Mutating a nanobody against a Neisseriales metal-binding protein

The starting design is a nanobody that sits mainly on the loops of a metal-binding protein from Neisseriales. Nothing here has been measured in an assay: the structures and all effects on binding are a model's predictions.

Target sequence: MNKRLHWAAAALAISLISPLAAAADGLMHKDPYCGCCTAWAEHMQKNGVALQSRNEADMSTVKAKLKVPADLRSCHTAEIGGYVFEGHVPADLVKKVLKDKPKIVGLAVPGMPMGSPGMEGPSKQSYQVLSFDEQGRRSVYATR

Starting nanobody: EVQLVESGGGLVQAGGSLRLSCVASGIIVRFSAIAWYRQPPGNERDWVATINAGIINYADSVKGRFTVSRDNAKNTLYLQMNSLEPEDTATYYCWDFNHKIWGQGTLVTVSS

Predicted starting complex, target first:
């Protein structure tokens, strides 16, 4: 009498569903000690612009290669869609540049104005968003 | 668990100096964006200065008189206030941008 023991080894197929990281829309270069750069990147993410962050030992070299004028510089520099965004540029203006494709290098918000994206606090300064070109010529792009 | 504790306030005559301290715990000042604010009696808090990544910005009303510095070993931010005027009378606060938290403040009174 042949007794067949059927061991149904239920192979638990653990599907390793790795979430495919969405491709970043741009790259943010930052000083390793920048406390507000993450908050700006989160503002961009909330507005549909995903950024990869890269710590840079020498931000001055990065800004020079990307043609950011010295007097317009801030704590971080982003490359998005072939444009350069210096500092706390509002996401709606970033998206406007990407849509309109103007003949500029990019936009800058010099310094760290209070109330700019990533600098939200109990007070707000009015600030200008400047466009700049390859010769370092600037114009007011918007006021906020 | 994040705390900011201001100290060093007091009474000073016009033209005098004070140094305020903001001692942080639960954050590392070197990696933080931190501001000094002040609240004059009966008024709203006004921005004074911000430090982030070694870059310091000042309000126009304090440029040339106030200096921000830090001591990373003590996890402490300083506000050196020189050439004090009666209009500088206020409670002075630290603000951490990342955690959106205030210290309890330190009172500065500048007499004429």

Residues are numbered sequentially along each chain, not by an antibody scheme. In the nanobody's CDR1, Arg30 and Phe31 rest against target Tyr33, and Ala33 against target Gly35. In CDR2, Asn52, Ala53 and Ile55 together cover target Asp31, Cys34, Cys75 and Met112. In CDR3, Phe97 meets target Met114 and Met119, while Trp95 joins framework Tyr37 and Trp102 around target Pro122. Framework Trp47 lies against target Met114 and Gln125. Each step mutates the baseline, meaning the best design so far, and is compared with it.

1. What impact does S32T have on predicted binding strength? It is essentially unaffected. Ser32 in CDR1 only grazes target Gly35, and threonine does the same. The added methyl group finds no new partner, so the starting design remains the baseline.

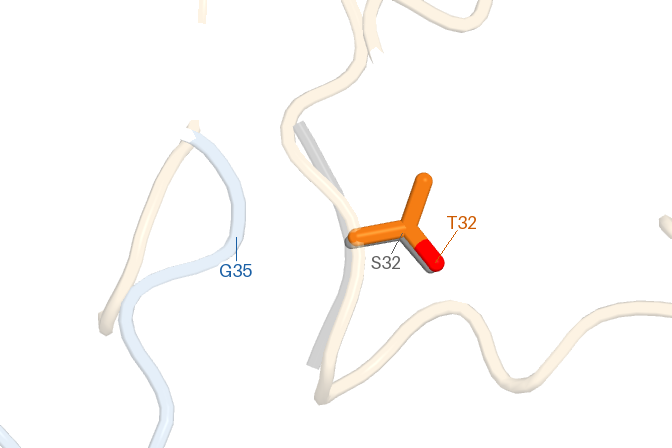
S32T beside target Gly35, with the old side chain in gray, the new one in orange and target residues in blue. Each close-up shows one of several predicted models, with close polar atoms joined by dashes; some don't hold up in repeat predictions, and the text doesn't count them.

2. What's the predicted binding outcome of N52S? An improvement. Asn52 in CDR2 hydrogen-bonds to the backbone of target Gly35 and presses against target Cys34 and Met112. Serine keeps the bond and the Met112 contact but gives up Cys34, and binder Asn98 loses its own bond to Gly35. The gain comes despite these losses, which suggests that a shorter polar side chain fits more comfortably against this backbone. N52S joins the baseline.

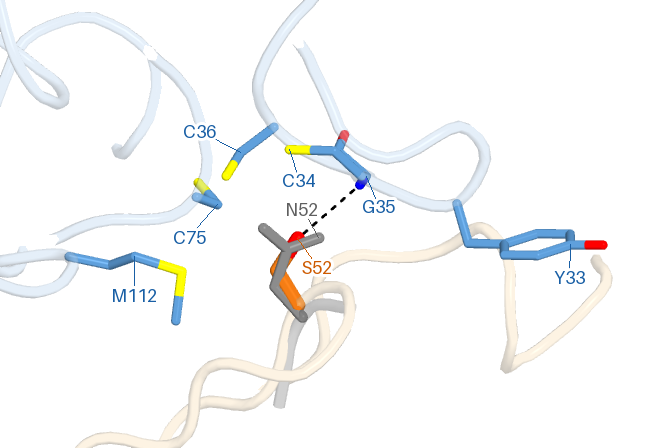
N52S with target Tyr33, Cys34, Gly35, Cys36, Cys75 and Met112.

3. Does A53G reduce modelled binding to the target? No, it increases it. Ala53 in CDR2 sits against target Asp31 and Cys34, whereas glycine only brushes those two, Tyr33 and Gly35. Meanwhile binder Ser52 gains a hydrogen bond to the backbone of target Cys36, and binder Asn98 recovers its bond to Gly35. Removing the methyl group probably lets the loop settle where its neighbors can bond better. A53G is carried forward.

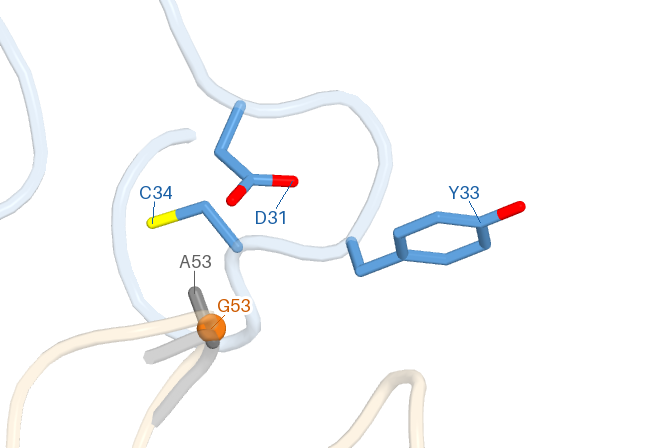
A53G with target Asp31, Tyr33 and Cys34.

4. If the baseline acquires S32R and I51Y, which way would predicted binding move? Sharply downward, most likely. Ser32 in CDR1 and Ile51 in CDR2 make only glancing contact, with target Gly35 and Met112 respectively. The variant has no reliable pose, so there are no new contacts to explain the drop. Two bulkier side chains may crowd the loops, but neither can be singled out. Both mutations are dropped.

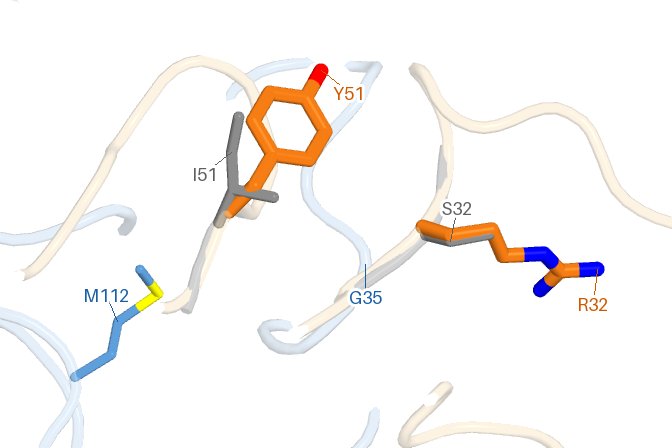
S32R and I51Y with target Gly35 and Met112.

5. How does W95V affect predicted binding strength? It decreases greatly. Trp95 in CDR3 lies against target Gly121 and Pro122, and with valine the model cannot place the nanobody with confidence. A broad aromatic ring is a good partner for proline and exposed backbone, and valine is probably too small to cover that surface. The baseline keeps Trp95.

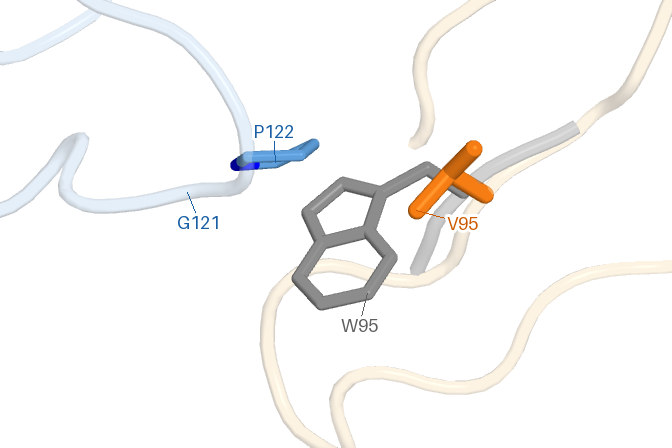
W95V with target Gly121 and Pro122, shown with the variant laid onto the earlier design's pose.

6. What's the expected binding outcome of I55M? An improvement. Methionine at this CDR2 position contacts the same target residues as isoleucine: Ser74, Cys75 and Met112. Next door, the backbone of binder Gly54 gains a hydrogen bond to target Asp31, while binder Asn98 again loses its bond to Gly35. A flexible, unbranched side chain may adapt better to this sulfur-rich patch and let the loop reach Asp31. I55M enters the baseline.

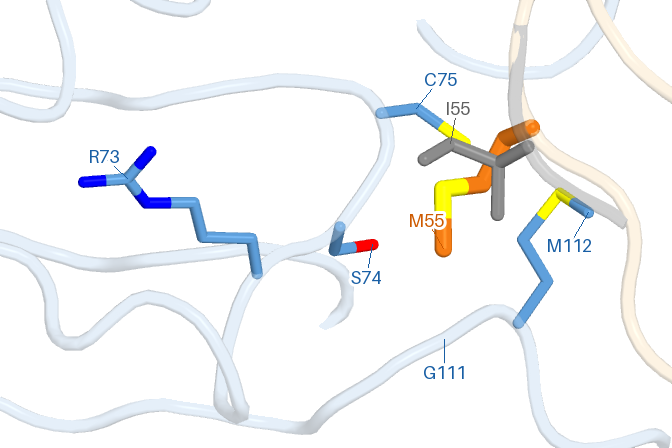
I55M with target Arg73, Ser74, Cys75, Gly111 and Met112.

7. Do F31N and N98H together reduce predicted binding? No, binding holds. In CDR1, Phe31's contact with target Tyr33 gives way to an asparagine that skims Tyr33, Cys34 and Gly35. In CDR3, Asn98 is only just touching target Gly35, and histidine has no lasting contact. Neither original side chain seems essential here, although opposing effects could be cancelling. The baseline is unchanged.

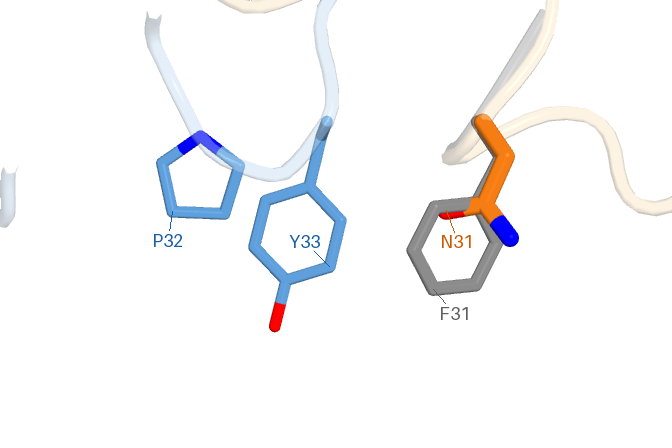
F31N with target Pro32 and Tyr33.

8. Suppose the baseline acquires G54S: where would modelled binding go? Probably nowhere; it stays about flat. Serine at this CDR2 position preserves glycine's backbone hydrogen bond to target Asp31 and adds another through its side chain. The extra bond brings no clear benefit, perhaps because both groups must give up bonds to water to form it. Gly54 stays.

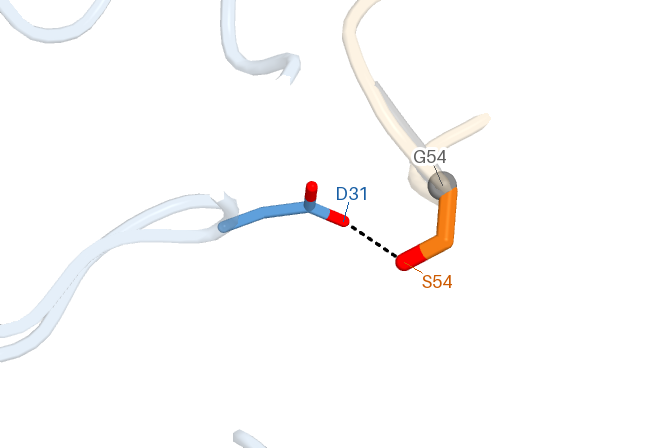
G54S with target Asp31.

9. What impact do S32H and A33T have on predicted binding strength? It is about the same. In CDR1, Ser32's faint contact with target Gly35 disappears with histidine. Ala33 rests on Gly35, whereas threonine hydrogen-bonds to the backbone of target Cys36 and contacts Cys36 and Met119. These new contacts yield no net gain for the pair, and the two effects cannot be separated. Neither mutation is kept.

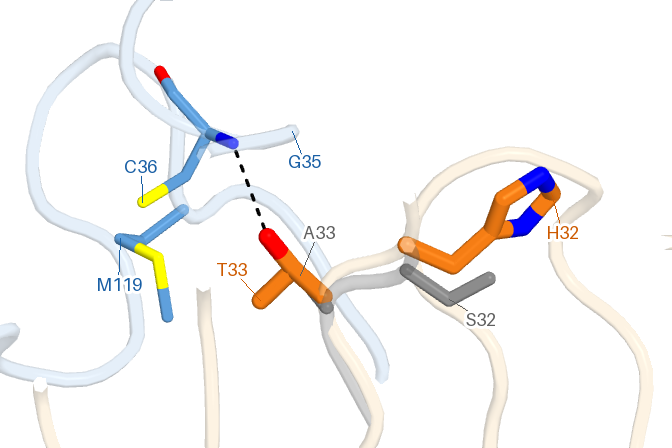
S32H and A33T with target Gly35, Cys36 and Met119.

10. What's the computed binding outcome of F31N with T50I? An improvement. As in step 7, Asn31 trades phenylalanine's packing on target Tyr33 for light contact with Tyr33, Cys34 and Gly35. In CDR2, Thr50 reaches only target Met112, but isoleucine reaches Met112, Met114 and Met119. Binder Asn98 also regains its bond to Gly35. A hydrophobic side chain among the methionines is a plausible source of the gain, though T50I is not tested alone and the credit belongs to the pair. Both join the baseline.

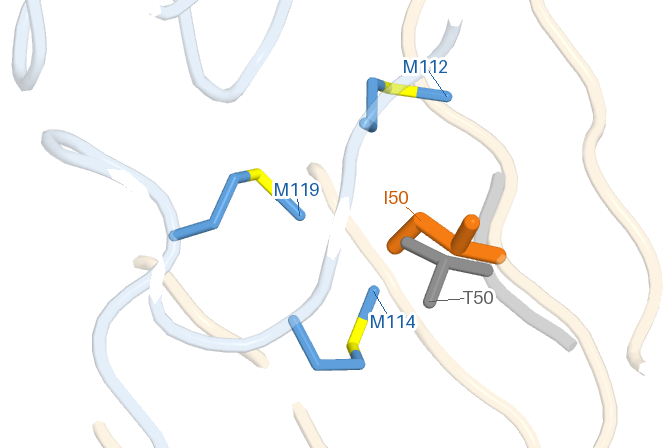
T50I with target Met112, Met114 and Met119.

11. Does A33T on its own reduce predicted binding? Yes, severely. Threonine again exchanges alanine's contact with target Gly35 for a backbone bond to Cys36 and packing against Cys36 and Met119. This time, binder Asn57 and Asn98 lose their bonds to the backbones of target Met112 and Gly35 respectively. The same mutation is tolerated in step 9, so context seems to matter. Threonine may now compete with binder Ile50 for room near Met119, although positions 31 and 32 also differ between the two variants. Ala33 stays.

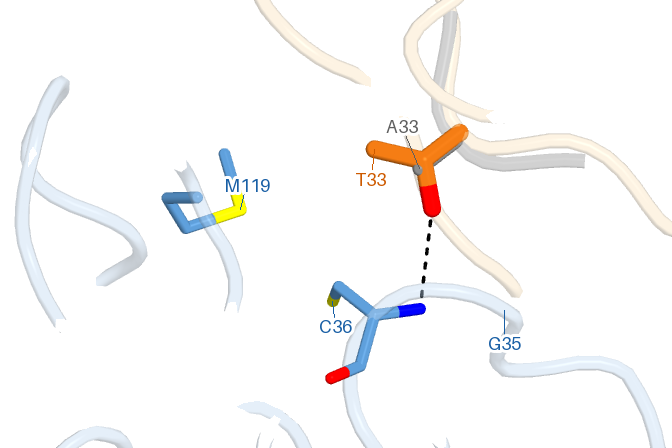
A33T with target Gly35, Cys36 and Met119.

12. Were the baseline to acquire I56H and N57Q, which way would predicted binding move? Far downward, most likely. In CDR2, Ile56 grazes target Met112, and histidine makes no consistent contact. Gln57 keeps asparagine's bond to the Met112 backbone and also packs against that residue. Elsewhere, binder Ser52 loses contact with Met112, binder Gly54 loses its bond to target Asp31, and the bond to target Ser123 passes from binder Tyr37 to Asp46. Such scattered changes suggest that the whole nanobody shifts. Both mutations are discarded.

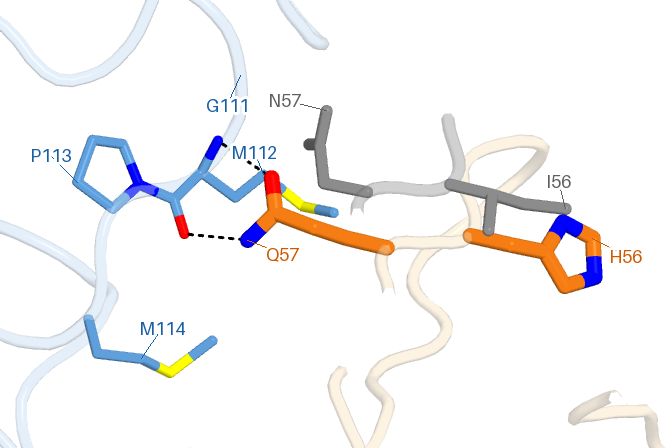
I56H and N57Q with target Gly111, Met112, Pro113 and Met114.

13. How does N57Q alone affect predicted binding strength? It decreases greatly. Glutamine again bonds to and packs against target Met112, with the same changes at binder Tyr37, Asp46, Ser52 and Gly54. N57Q is therefore enough to produce a drop like that of step 12. Glutamine is one methylene longer than asparagine, so holding the same backbone bond may push CDR2 out of position. The baseline keeps Asn57.

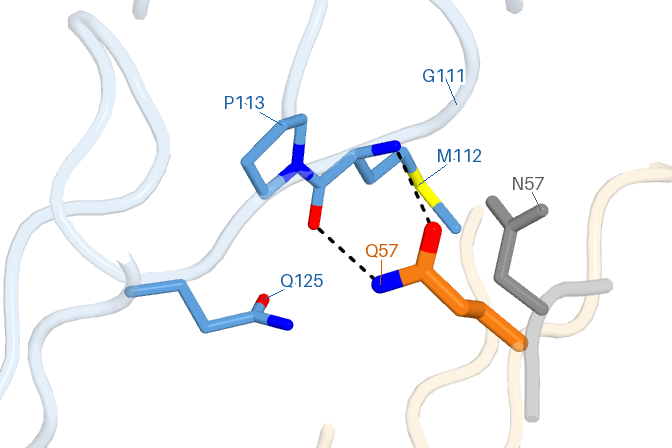
N57Q with target Gly111, Met112, Pro113 and Gln125.

14. What's the predicted binding outcome of K100I? A reduction. Lys100 in CDR3 hydrogen-bonds to the backbone of target Glu120, while isoleucine keeps no stable contact with the target. Its shorter, nonpolar side chain cannot donate a hydrogen bond, which probably accounts for the loss. Lys100 stays.

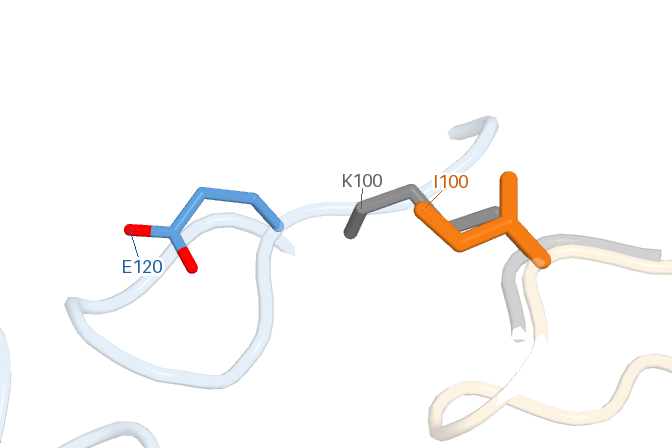
K100I with target Glu120.

15. Does R30D reduce modelled binding to the target? Yes, by a wide margin. Arg30 in CDR1 both lies against target Tyr33 and hydrogen-bonds to it, whereas aspartate hardly reaches it. Binder Asn57 also loses its bond to the backbone of target Met112. Arginine's length and flat, positively charged tip suit an aromatic ring, and a short acid probably cannot replace them. Arg30 stays.

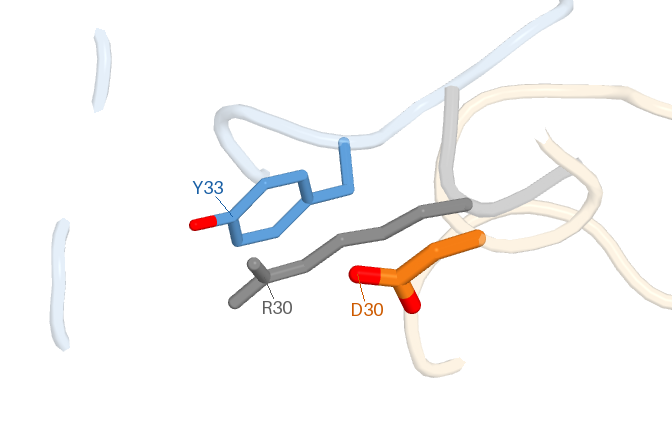
R30D with target Tyr33.

The best design overall comes from step 10 and carries F31N, T50I, N52S, A53G and I55M. It is predicted to bind far better than the start, and its interface is modelled with confidence.

Final nanobody: EVQLVESGGGLVQAGGSLRLSCVASGIIVRNSAIAWYRQPPGNERDWVAIISGGMINYADSVKGRFTVSRDNAKNTLYLQMNSLEPEDTATYYCWDFNHKIWGQGTLVTVSS

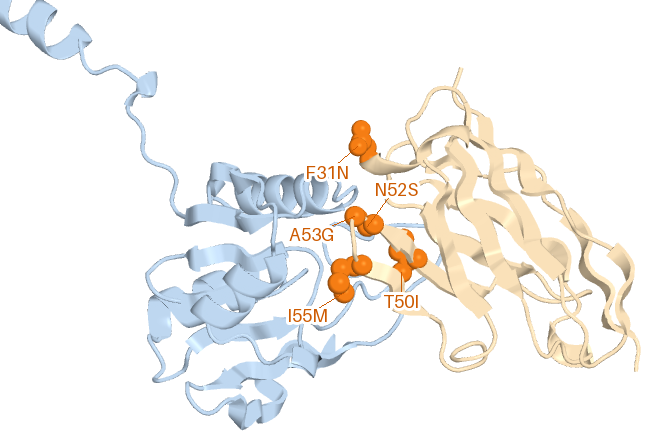
The whole final complex, with the target in pale blue, the nanobody in pale orange and side chains that differ from the start as orange spheres.

Against this target, the predictions favor hydrophobic cover for the methionines and the proline. Binder Ile50 and Phe97, with Trp47 alongside, cover the patch of target Met112, Met114 and Met119, while flexible Met55 lies against target Ser74, Cys75 and Met112. Target Gly121 and Pro122 call for a large aromatic at binder position 95, with Tyr37 and Trp102 nearby.

Along the target stretch from Asp31 to Cys36, the predictions favor small binder residues: Ala33, Ser52 for backbone hydrogen bonds, and Gly53. Elsewhere, polar side chains need the appropriate reach, with long Arg30 for target Tyr33, long Lys100 for the Glu120 backbone and short Asn57 for the Met112 backbone.

The predictions argue against shrinking Trp95, lengthening Asn57, putting an acid at position 30 or isoleucine at 100, combining Arg32 with Tyr51, and adding Thr33 to the final design. They favor an added contact only when the rest of the interface can accommodate it.